# Designing a nanobody for a greasy, acid-lined helical face

How does a binder grip a surface that is both oily and negatively charged? That is the problem posed by the DUF1700 domain-containing protein from Streptococcus equi, the target of this nanobody. All structures and binding verdicts here are computed, not measured, so whether any design really binds is unknown.

Target sequence: MTKQDFLDKLKQQINHLPQKDYQEIIDHFTEYFDEAGPDHEQAILKELGNPEDIAKELLKALDLPEKNRRR

Starting nanobody: QVQLVESGGGLVQAGGSLRLACIASGRTSSILIMAWFRQAPGKEREFVAAIFWSTGSAYYGESVKGRFTISRDNAKNTVYLQMNRLKPEDTAVYFCAALVPSGGGGGYAGWYTFWGQGTQVTVSS

Here is the predicted structure of the unmutated complex.
């Protein structure tokens, strides 16, 4: 998994949010990767884990449903 | 680390209003979302409201929508909860929370939330 793969998957899970909140979340994680630099990309991806799970927890923190119903 | 301290709780009559405050200190520049939760005795913790720290976009639980307003003052590192038309069912301990998604070494980035000690709100009928 790459930084771009992570961000693309995260975007897919949260693109139903208002544009400014969507962009703030994406910018937050993008800055997190950029501050650490490419040498630390794999360590950060391992720490963050699955982008779908991150999206689930962000939506839960806002009391919002997941984009696709779980079943 | 982020530390959160709530204030403004108390006893109020039904139909009344209260304003809670939560002051954040420590590494507050990394906060993405500030939120209020509440817990009544014997019940699970319930989401009340959340606000994006930088954009000010606000989100509300259904039971408080239209009655409560979350706001923030970034210069004071403070989030507020204005509670209007209070009902006895609003009685709970109210907790401030900060969501700080970070890769801080535990395999739980994005889960990492700091909590305050809570402030009691009691609404009498």
């Amino acid at each position: 998994m790459t930084k771009q793969d992570f961000l693309d998957k995260l975007k897919q899970q949260i693109n139903h949010l208002p544009q400014k909140d969507y962009q703030e979340i994406i910018d937050h994680f993008t800055e997190y990767f950029d501050e650490a630099g490419p040498d630390h990309e794999q360590a950060i991806l391992k720490e963050l884990g699955n982008p779908e799970d991150i999206a689930k927890e962000l939506l839960k923190a806002l009391d919002l449903p997941e984009k696709n119903r779980r079943r | 680390q982020v530390q959160l301290v709530e204030s403004g709780g108390g006893l109020v009559q039904a139909g009344g209003s209260l304003r809670l405050a939560c002051i954040a200190s420590g590494r507050t520049s990394s906060i993405l979302i500030m939120a209020w939760f509440r817990q009544a005795p014997g019940k699970e913790r319930e989401f009340v409201a959340a606000i994006f720290w930088s954009t000010g976009s606000a989100y509300y639980g259904e039971s408080v929508k239209g009655r409560f307003t979350i706001s923030r003052d970034n210069a004071k590192n403070t989030v507020y909860l204005q509670m209007n038309r209070l009902k006895p069912e609003d009685t709970a301990v109210y907790f401030c929370a900060a969501l700080v998604p970070s890769g801080g070494g535990g395999g739980y980035a994005g889960w990492y939330t700091f909590w305050g000690q809570g402030t009691q709100v009691t609404v009498s009928s």

Residues are numbered sequentially along each chain, not by an antibody scheme. On the target, Ile25, Leu48, Ile54, Leu58, Ala61 and Leu62 offer greasy contacts, while Asp21, Glu24, Glu31, Glu47 and Glu57 bring negative charge. His28, Phe29 and Tyr32 add aromatic surface. In the starting model, CDR2 spans the acidic stretch and Leu62, CDR1 meets His28 and Leu62, and CDR3 covers the aromatics and Leu48.

## I33V and T55D

Problem: What happens when CDR1 Ile33 becomes the slightly smaller Val and CDR2 Thr55 becomes the acidic Asp?

Solution: The mutant far underperforms the parent sequence in silico, so neither replacement is kept. In the parent, Ile33 packs against target Leu62, while Thr55 touches Lys20 and Glu24 and hydrogen-bonds to Asp21. The mutant has no confidently modelled binding arrangement. Negative charge near Asp21 and Glu24 is a likely factor, but the two replacements are not separated.

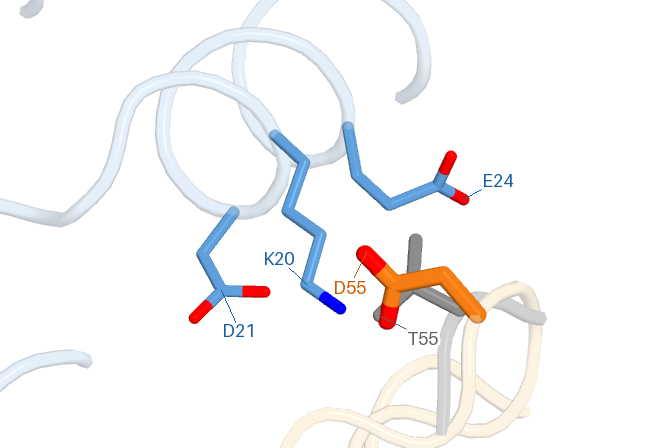
T55D beside target Lys20, Asp21 and Glu24, laid onto the earlier design's pose, with the old side chain gray, the new one orange and the target blue. In every panel, a dashed line is a polar contact in that particular model; the text goes by what most predictions agree on, which may be fewer bonds.

## P101V

Problem: Can Val stand in for Pro101 in CDR3?

Solution: Yes: this mutant far outperforms the parent sequence in silico and becomes the new parent. Pro101 packs on target His28 and Phe29; Val101 keeps both and adds Tyr32. Elsewhere, Ser30 gains a backbone hydrogen bond to His28 and Leu99 reaches Ala61, while Thr55 loses its bond to Asp21. A flexible, greasy side chain probably suits this aromatic patch better than a rigid ring.

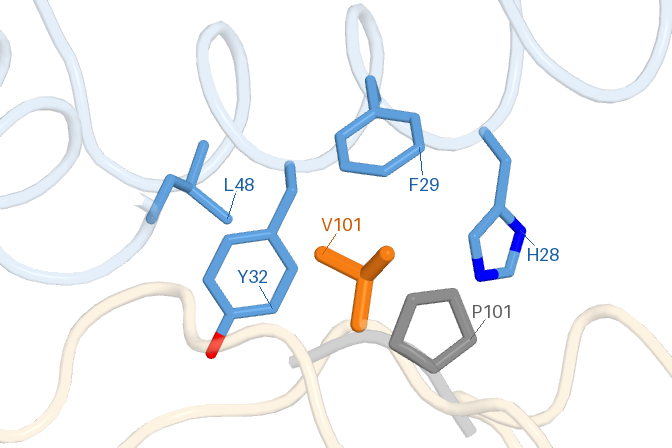
P101V beside target His28, Phe29, Tyr32 and Leu48.

## S54R

Problem: Does a long, positive Arg improve on the small Ser54 of CDR2?

Solution: In silico the mutant performs level with the parent sequence, which stays in place. Ser54 hydrogen-bonds to target Glu24. Arg54 instead packs on Glu24 and forms a salt bridge with Glu31. The opposite charges match well, but the gain may simply offset the lost hydrogen bond.

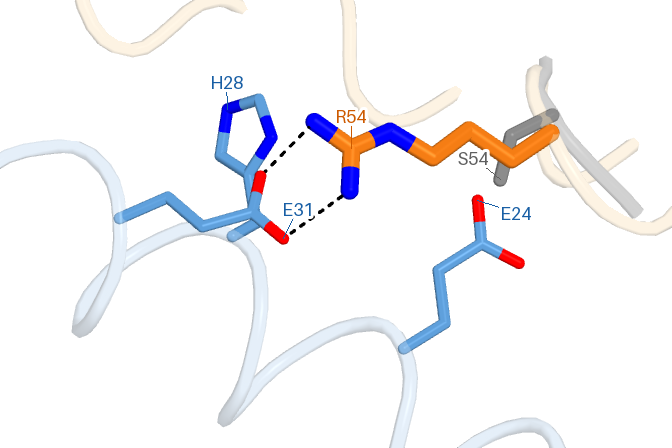
S54R beside target Glu24, His28 and Glu31.

## T55R and G104E

Problem: If acid fails at position 55, does basic Arg fare better, here paired with Glu for Gly104 in CDR3?

Solution: It does not; the mutant far underperforms the parent sequence in silico and is dropped. Thr55 packs on target Lys20 and Glu24, whereas Gly104 has no steady target contact. With both replacements, no confident arrangement remains. Arg might be too bulky for this spot, despite its favorable charge, but G104E could share the blame.

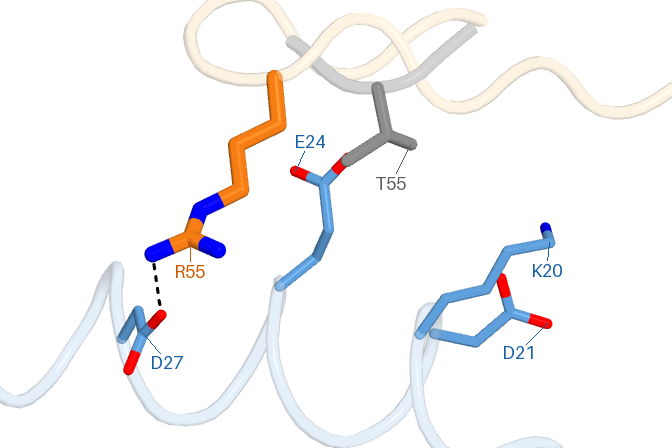
T55R beside target Lys20, Asp21, Glu24 and Asp27.

## S57T and Y108R

Problem: What do an extra methyl group at CDR2 Ser57 and a positive charge at CDR3 Tyr108 do together?

Solution: They make a mutant that underperforms the parent sequence in silico, and the parent stands. Thr57 retains the hydrogen bond that Ser57 makes to target Asp21 and also packs against it. Tyr108 has no steady contact, and Arg108 only grazes Glu47. These contacts do not explain the decline.

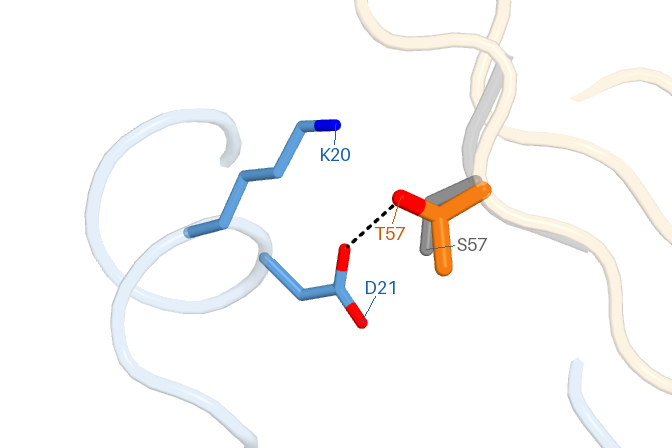
S57T beside target Lys20 and Asp21.

## I33T

Problem: Must CDR1 position 33 be greasy, or will the more polar Thr do?

Solution: Thr far underperforms in silico, and Ile33 stays in the parent sequence. Ile33 packs firmly on target Leu62; Thr33 makes only slight contact. Phe52 also loses Glu24 and Leu99 loses Ala61, though Thr55 regains a hydrogen bond to Asp21. As the only replacement, this one points to a need for greasy bulk against Leu62.

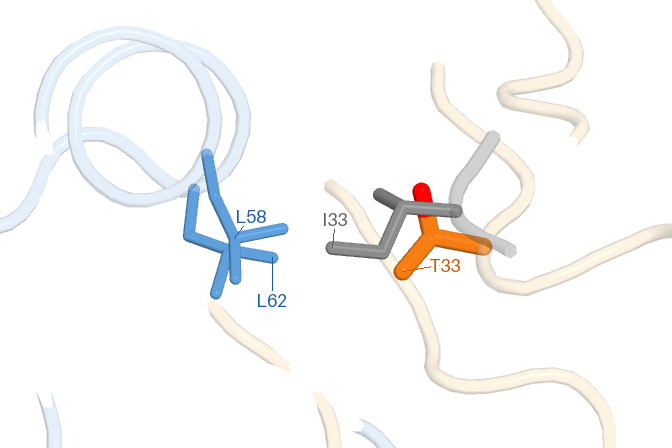
I33T beside target Leu58 and Leu62.

## S54D and S102R

Problem: How does the site respond to an acid at CDR2 Ser54 together with a base at CDR3 Ser102?

Solution: The mutant underperforms the parent sequence in silico and is not adopted. Ser54's hydrogen bond to target Glu24 gives way to packing that brings two negative charges close. Position 102 brushes Tyr32 either way. Repulsion at Glu24 is a plausible cause, though the pair is untested separately.

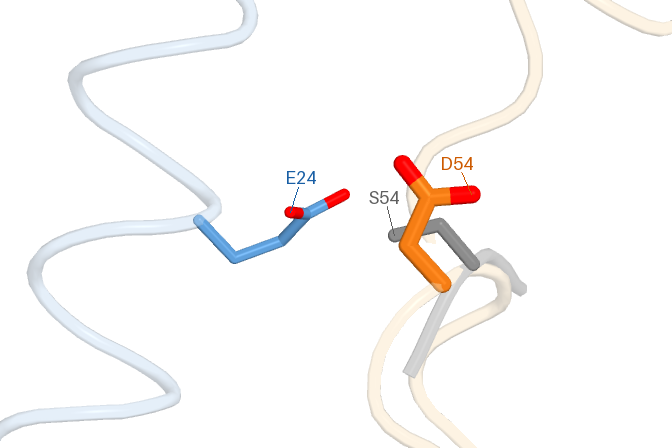
S54D beside target Glu24.

## S30P and L32I

Problem: Can CDR1 accept Pro at Ser30 and a reshaped greasy side chain at Leu32?

Solution: This mutant underperforms in silico, leaving the parent sequence unchanged. Ser30's backbone hydrogen bond to target His28 is reduced to a light touch, and Ile32 keeps His28 but loses Ile25. Ser54 gains packing on Glu24 and Thr55 a hydrogen bond to Asp21. Proline's constrained backbone may contribute, but the effects cannot be divided.

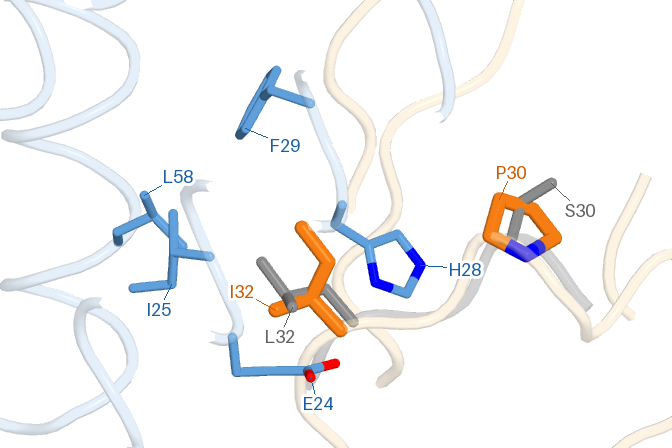
S30P and L32I beside target Glu24, Ile25, His28, Phe29 and Leu58.

## L32F and Y108S

Problem: Would a larger aromatic Phe at CDR1 Leu32 help, with Ser replacing CDR3 Tyr108?

Solution: The mutant far underperforms the parent sequence in silico and goes no further. Phe32 keeps Leu32's packing on target Ile25 and His28 and even adds Leu58, while position 108 lacks steady contact before and after. Ser30 loses its backbone hydrogen bond to His28. Phe's bulk may disturb the loop, but Y108S is also present.

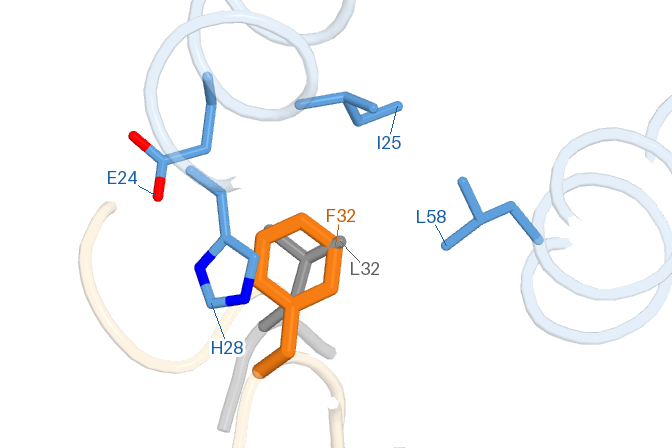
L32F beside target Glu24, Ile25, His28 and Leu58.

## I31N and Y59A

Problem: What is lost when CDR1 Ile31 turns polar and CDR2 Tyr59 is cut back to Ala?

Solution: The mutant far underperforms in silico, so the parent sequence remains. Ile31 only grazes target His28, but Tyr59 hydrogen-bonds to Asp21 and packs on Asp21, Leu62 and Leu64. The mutant has no confident arrangement. Ala lacks both the ring and the hydroxyl of Tyr, a probable but not isolated cause.

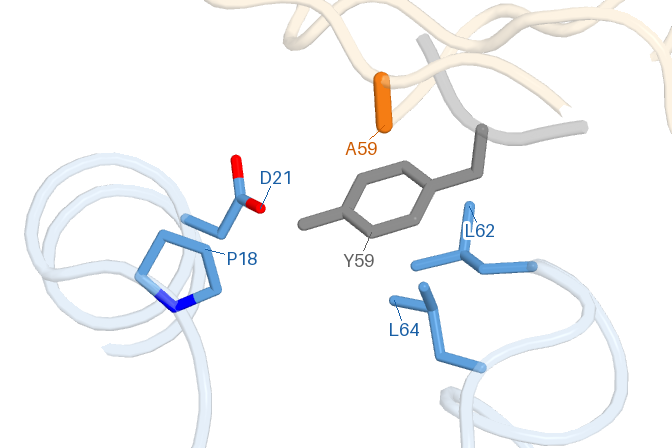
Y59A beside target Pro18, Asp21, Leu62 and Leu64.

## A50I and Y59M

Problem: Could greasy Met replace Tyr59 if Ala50, also in CDR2, grows to Ile?

Solution: Again the mutant far underperforms the parent sequence in silico, and both replacements are discarded. Ala50 lightly touches target Ala61 and Leu62, beside Tyr59's broader contacts with Asp21, Leu62 and Leu64. No confident arrangement survives. Met cannot replace Tyr's hydroxyl, and Ile50 may be too large; which matters more is unresolved.

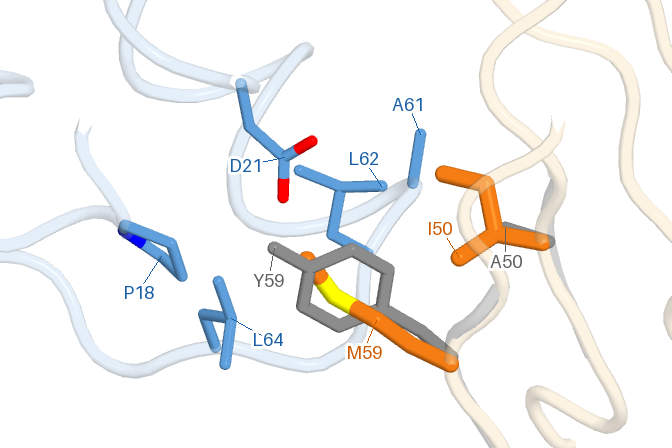
A50I and Y59M beside target Pro18, Asp21, Ala61, Leu62 and Leu64, laid onto the earlier design's pose.

## S29G and G104P

Problem: Do Gly at CDR1 Ser29 and Pro at CDR3 Gly104 matter to the interface?

Solution: Apparently little: the mutant matches the parent sequence in silico, and the parent is retained. Position 29 brushes target His28 with either residue, and position 104 makes no steady contact with either. The unchanged contacts fit the flat result.

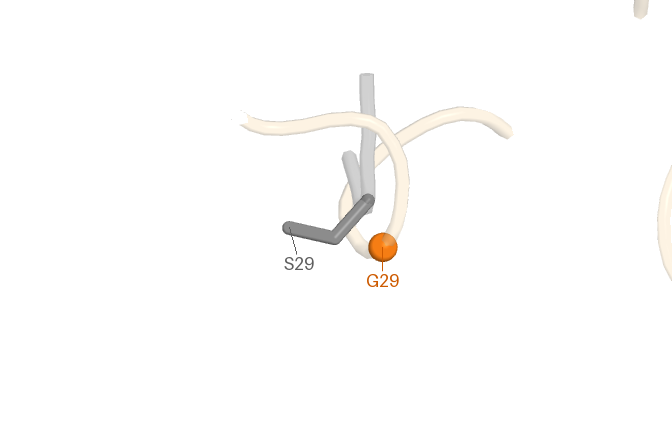
S29G, with no target residue close enough to be drawn.

## Y59W

Problem: Is any large aromatic enough at CDR2 position 59?

Solution: Not Trp, which far underperforms the parent sequence in silico and is rejected. Tyr59's hydrogen bond to target Asp21 and its packing on Asp21, Leu62 and Leu64 give way to no confident arrangement. This lone replacement shows that aromaticity is insufficient in the model. Trp's larger size and missing hydroxyl are likely reasons.

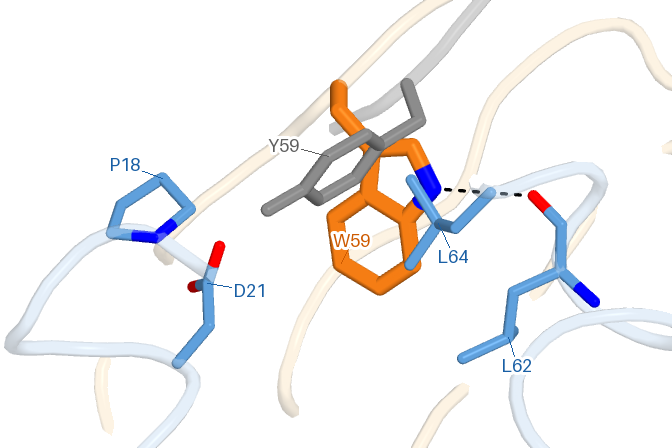
Y59W beside target Pro18, Asp21, Leu62 and Leu64.

## A50K and S102G

Problem: Can CDR2 Ala50 become a long, charged Lys while CDR3 Ser102 shrinks to Gly?

Solution: The mutant far underperforms in silico, and the parent sequence holds. Ala50 sits lightly against target Ala61 and Leu62, and Ser102 against Tyr32; afterward, neither has a confident placement. A charged chain is a poor match for the greasy pair, though S102G may contribute.

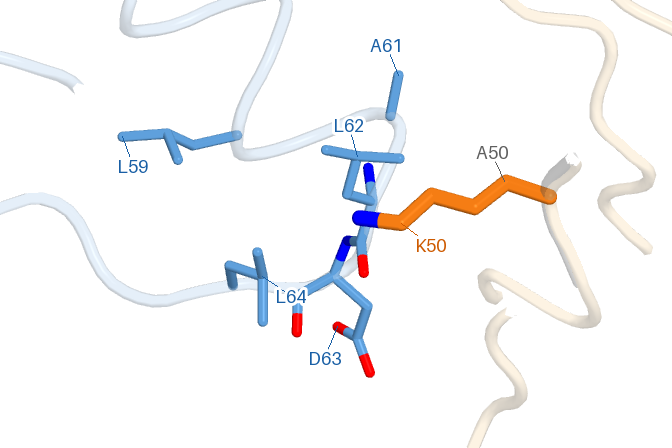
A50K beside target Leu59, Ala61, Leu62, Asp63 and Leu64, laid onto the earlier design's pose.

## S54R and T55S

Problem: What if Arg54 returns to CDR2 beside a Ser55 that is smaller than Thr?

Solution: Together they outperform the parent sequence in silico and both carry forward. Arg54 packs on target Glu24, adds a backbone hydrogen bond to it and pairs with Glu31. Ser55 keeps Lys20 and hydrogen-bonds to Glu24 through both backbone and side chain; Leu32 also reaches Glu24. S54R alone had no clear effect, so the smaller Ser55 may help Arg54 settle, though T55S is never tested alone.

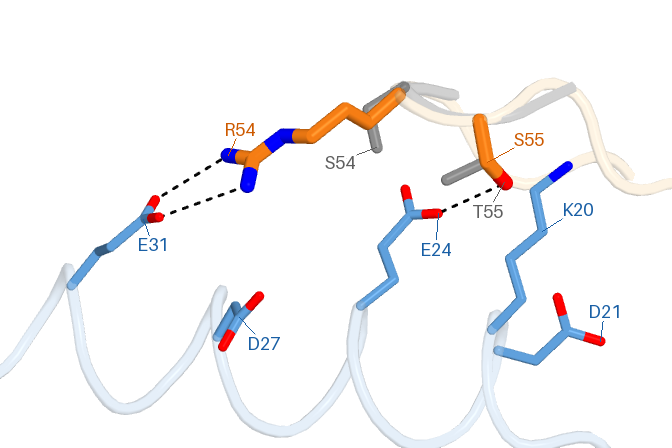
S54R and T55S beside target Lys20, Asp21, Glu24, Asp27 and Glu31.

## F52L and W111G

Problem: Can the interface spare two large aromatics, CDR2 Phe52 for Leu and CDR3 Trp111 for Gly?

Solution: It can: the mutant outperforms the parent sequence in silico and becomes the new parent. Leu52 keeps target Asp21 and Glu24 but loses Ile25 and Leu62. Gly111 merely grazes Glu57, giving up Trp's hydrogen bond there and its packing on Phe29, Ile54 and Leu58. Phe47, Tyr59 and Leu99 each lose a contact too. In return, Trp53 gains a backbone hydrogen bond to Glu24, Ser55 bonds to Asp21, and Tyr108 packs on Leu48. Less bulk may let neighbors fit better, but the contacts do not settle which replacement helps.

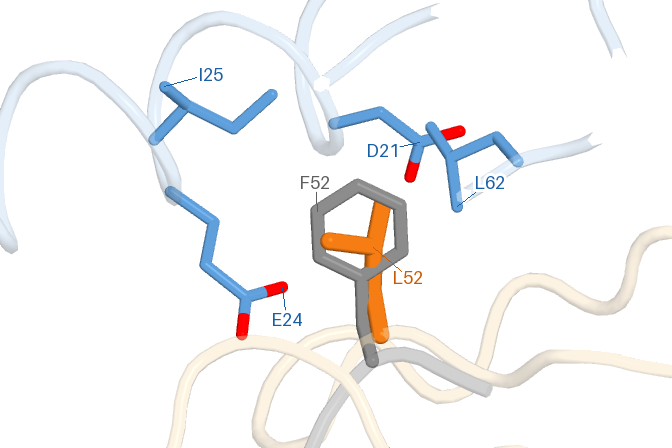
F52L beside target Asp21, Glu24, Ile25 and Leu62.

## S57Y and G107K

Problem: Does a large Tyr at CDR2 Ser57, with Lys at CDR3 Gly107, add useful contact?

Solution: The mutant far underperforms the parent sequence in silico and is set aside. Tyr57 packs on target Pro18 and Asp21 but loses Ser57's hydrogen bond to Asp21. Position 107 grazes Glu47 either way, and Leu32 loses Glu24. Tyr's bulk may crowd this edge, with G107K an unresolved partner.

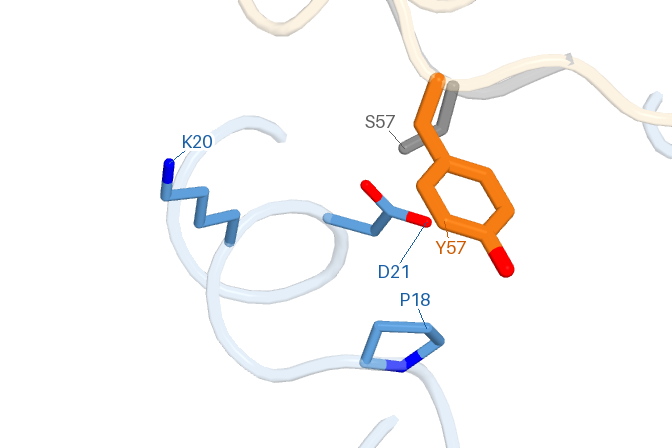
S57Y beside target Pro18, Lys20 and Asp21.

## The final design

The best design is therefore the parent carrying P101V, S54R, T55S, F52L and W111G. It far outperforms the starting nanobody in silico, with a confidently predicted interface.

Final nanobody: QVQLVESGGGLVQAGGSLRLACIASGRTSSILIMAWFRQAPGKEREFVAAILWRSGSAYYGESVKGRFTISRDNAKNTVYLQMNRLKPEDTAVYFCAALVVSGGGGGYAGGYTFWGQGTQVTVSS

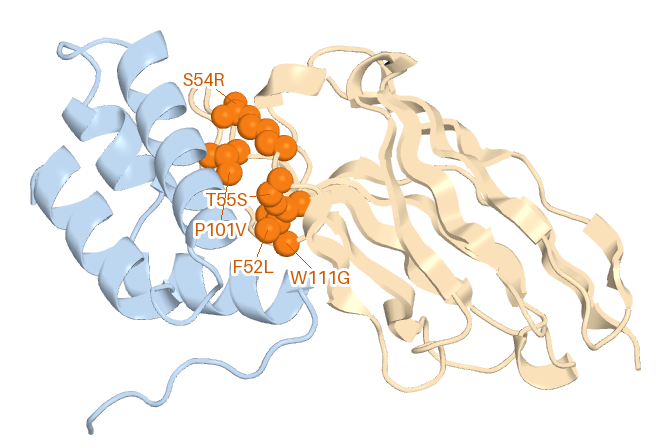
The whole final complex, with the target pale blue, the binder pale orange and the side chains that differ from the start as orange spheres.

## What this target wants from a binder

The predictions favor greasy side chains where the target is greasy. Ile33 should stay large and nonpolar against Leu62, since Thr alone is very costly. Leu32 suits Ile25 and His28; Ile and Phe appear only in weaker pairs. Val101 fits His28, Phe29 and Tyr32 better than Pro.

Tyr59 is the most demanding position: Trp fails alone, and Ala and Met fail in pairs. It calls for both a ring and a hydroxyl, serving Leu62, Leu64 and Asp21.

Facing the acids, position 54 accepts Arg, which meets Glu24 and Glu31, while Asp appears in a weaker pair. Position 55 favors a small hydroxyl side chain; Asp and Arg both occur in failed pairs. Ser57 is best left small, with its hydrogen bond to Asp21.

Avoid adding bulk or charge at Ala50, though both tests there include a second replacement. Nor is more aromatic surface always better: Leu52 and Gly111 together improve the prediction despite losing contacts. Positions 29 and 104 tolerate Gly and Pro, respectively, but offer little grip.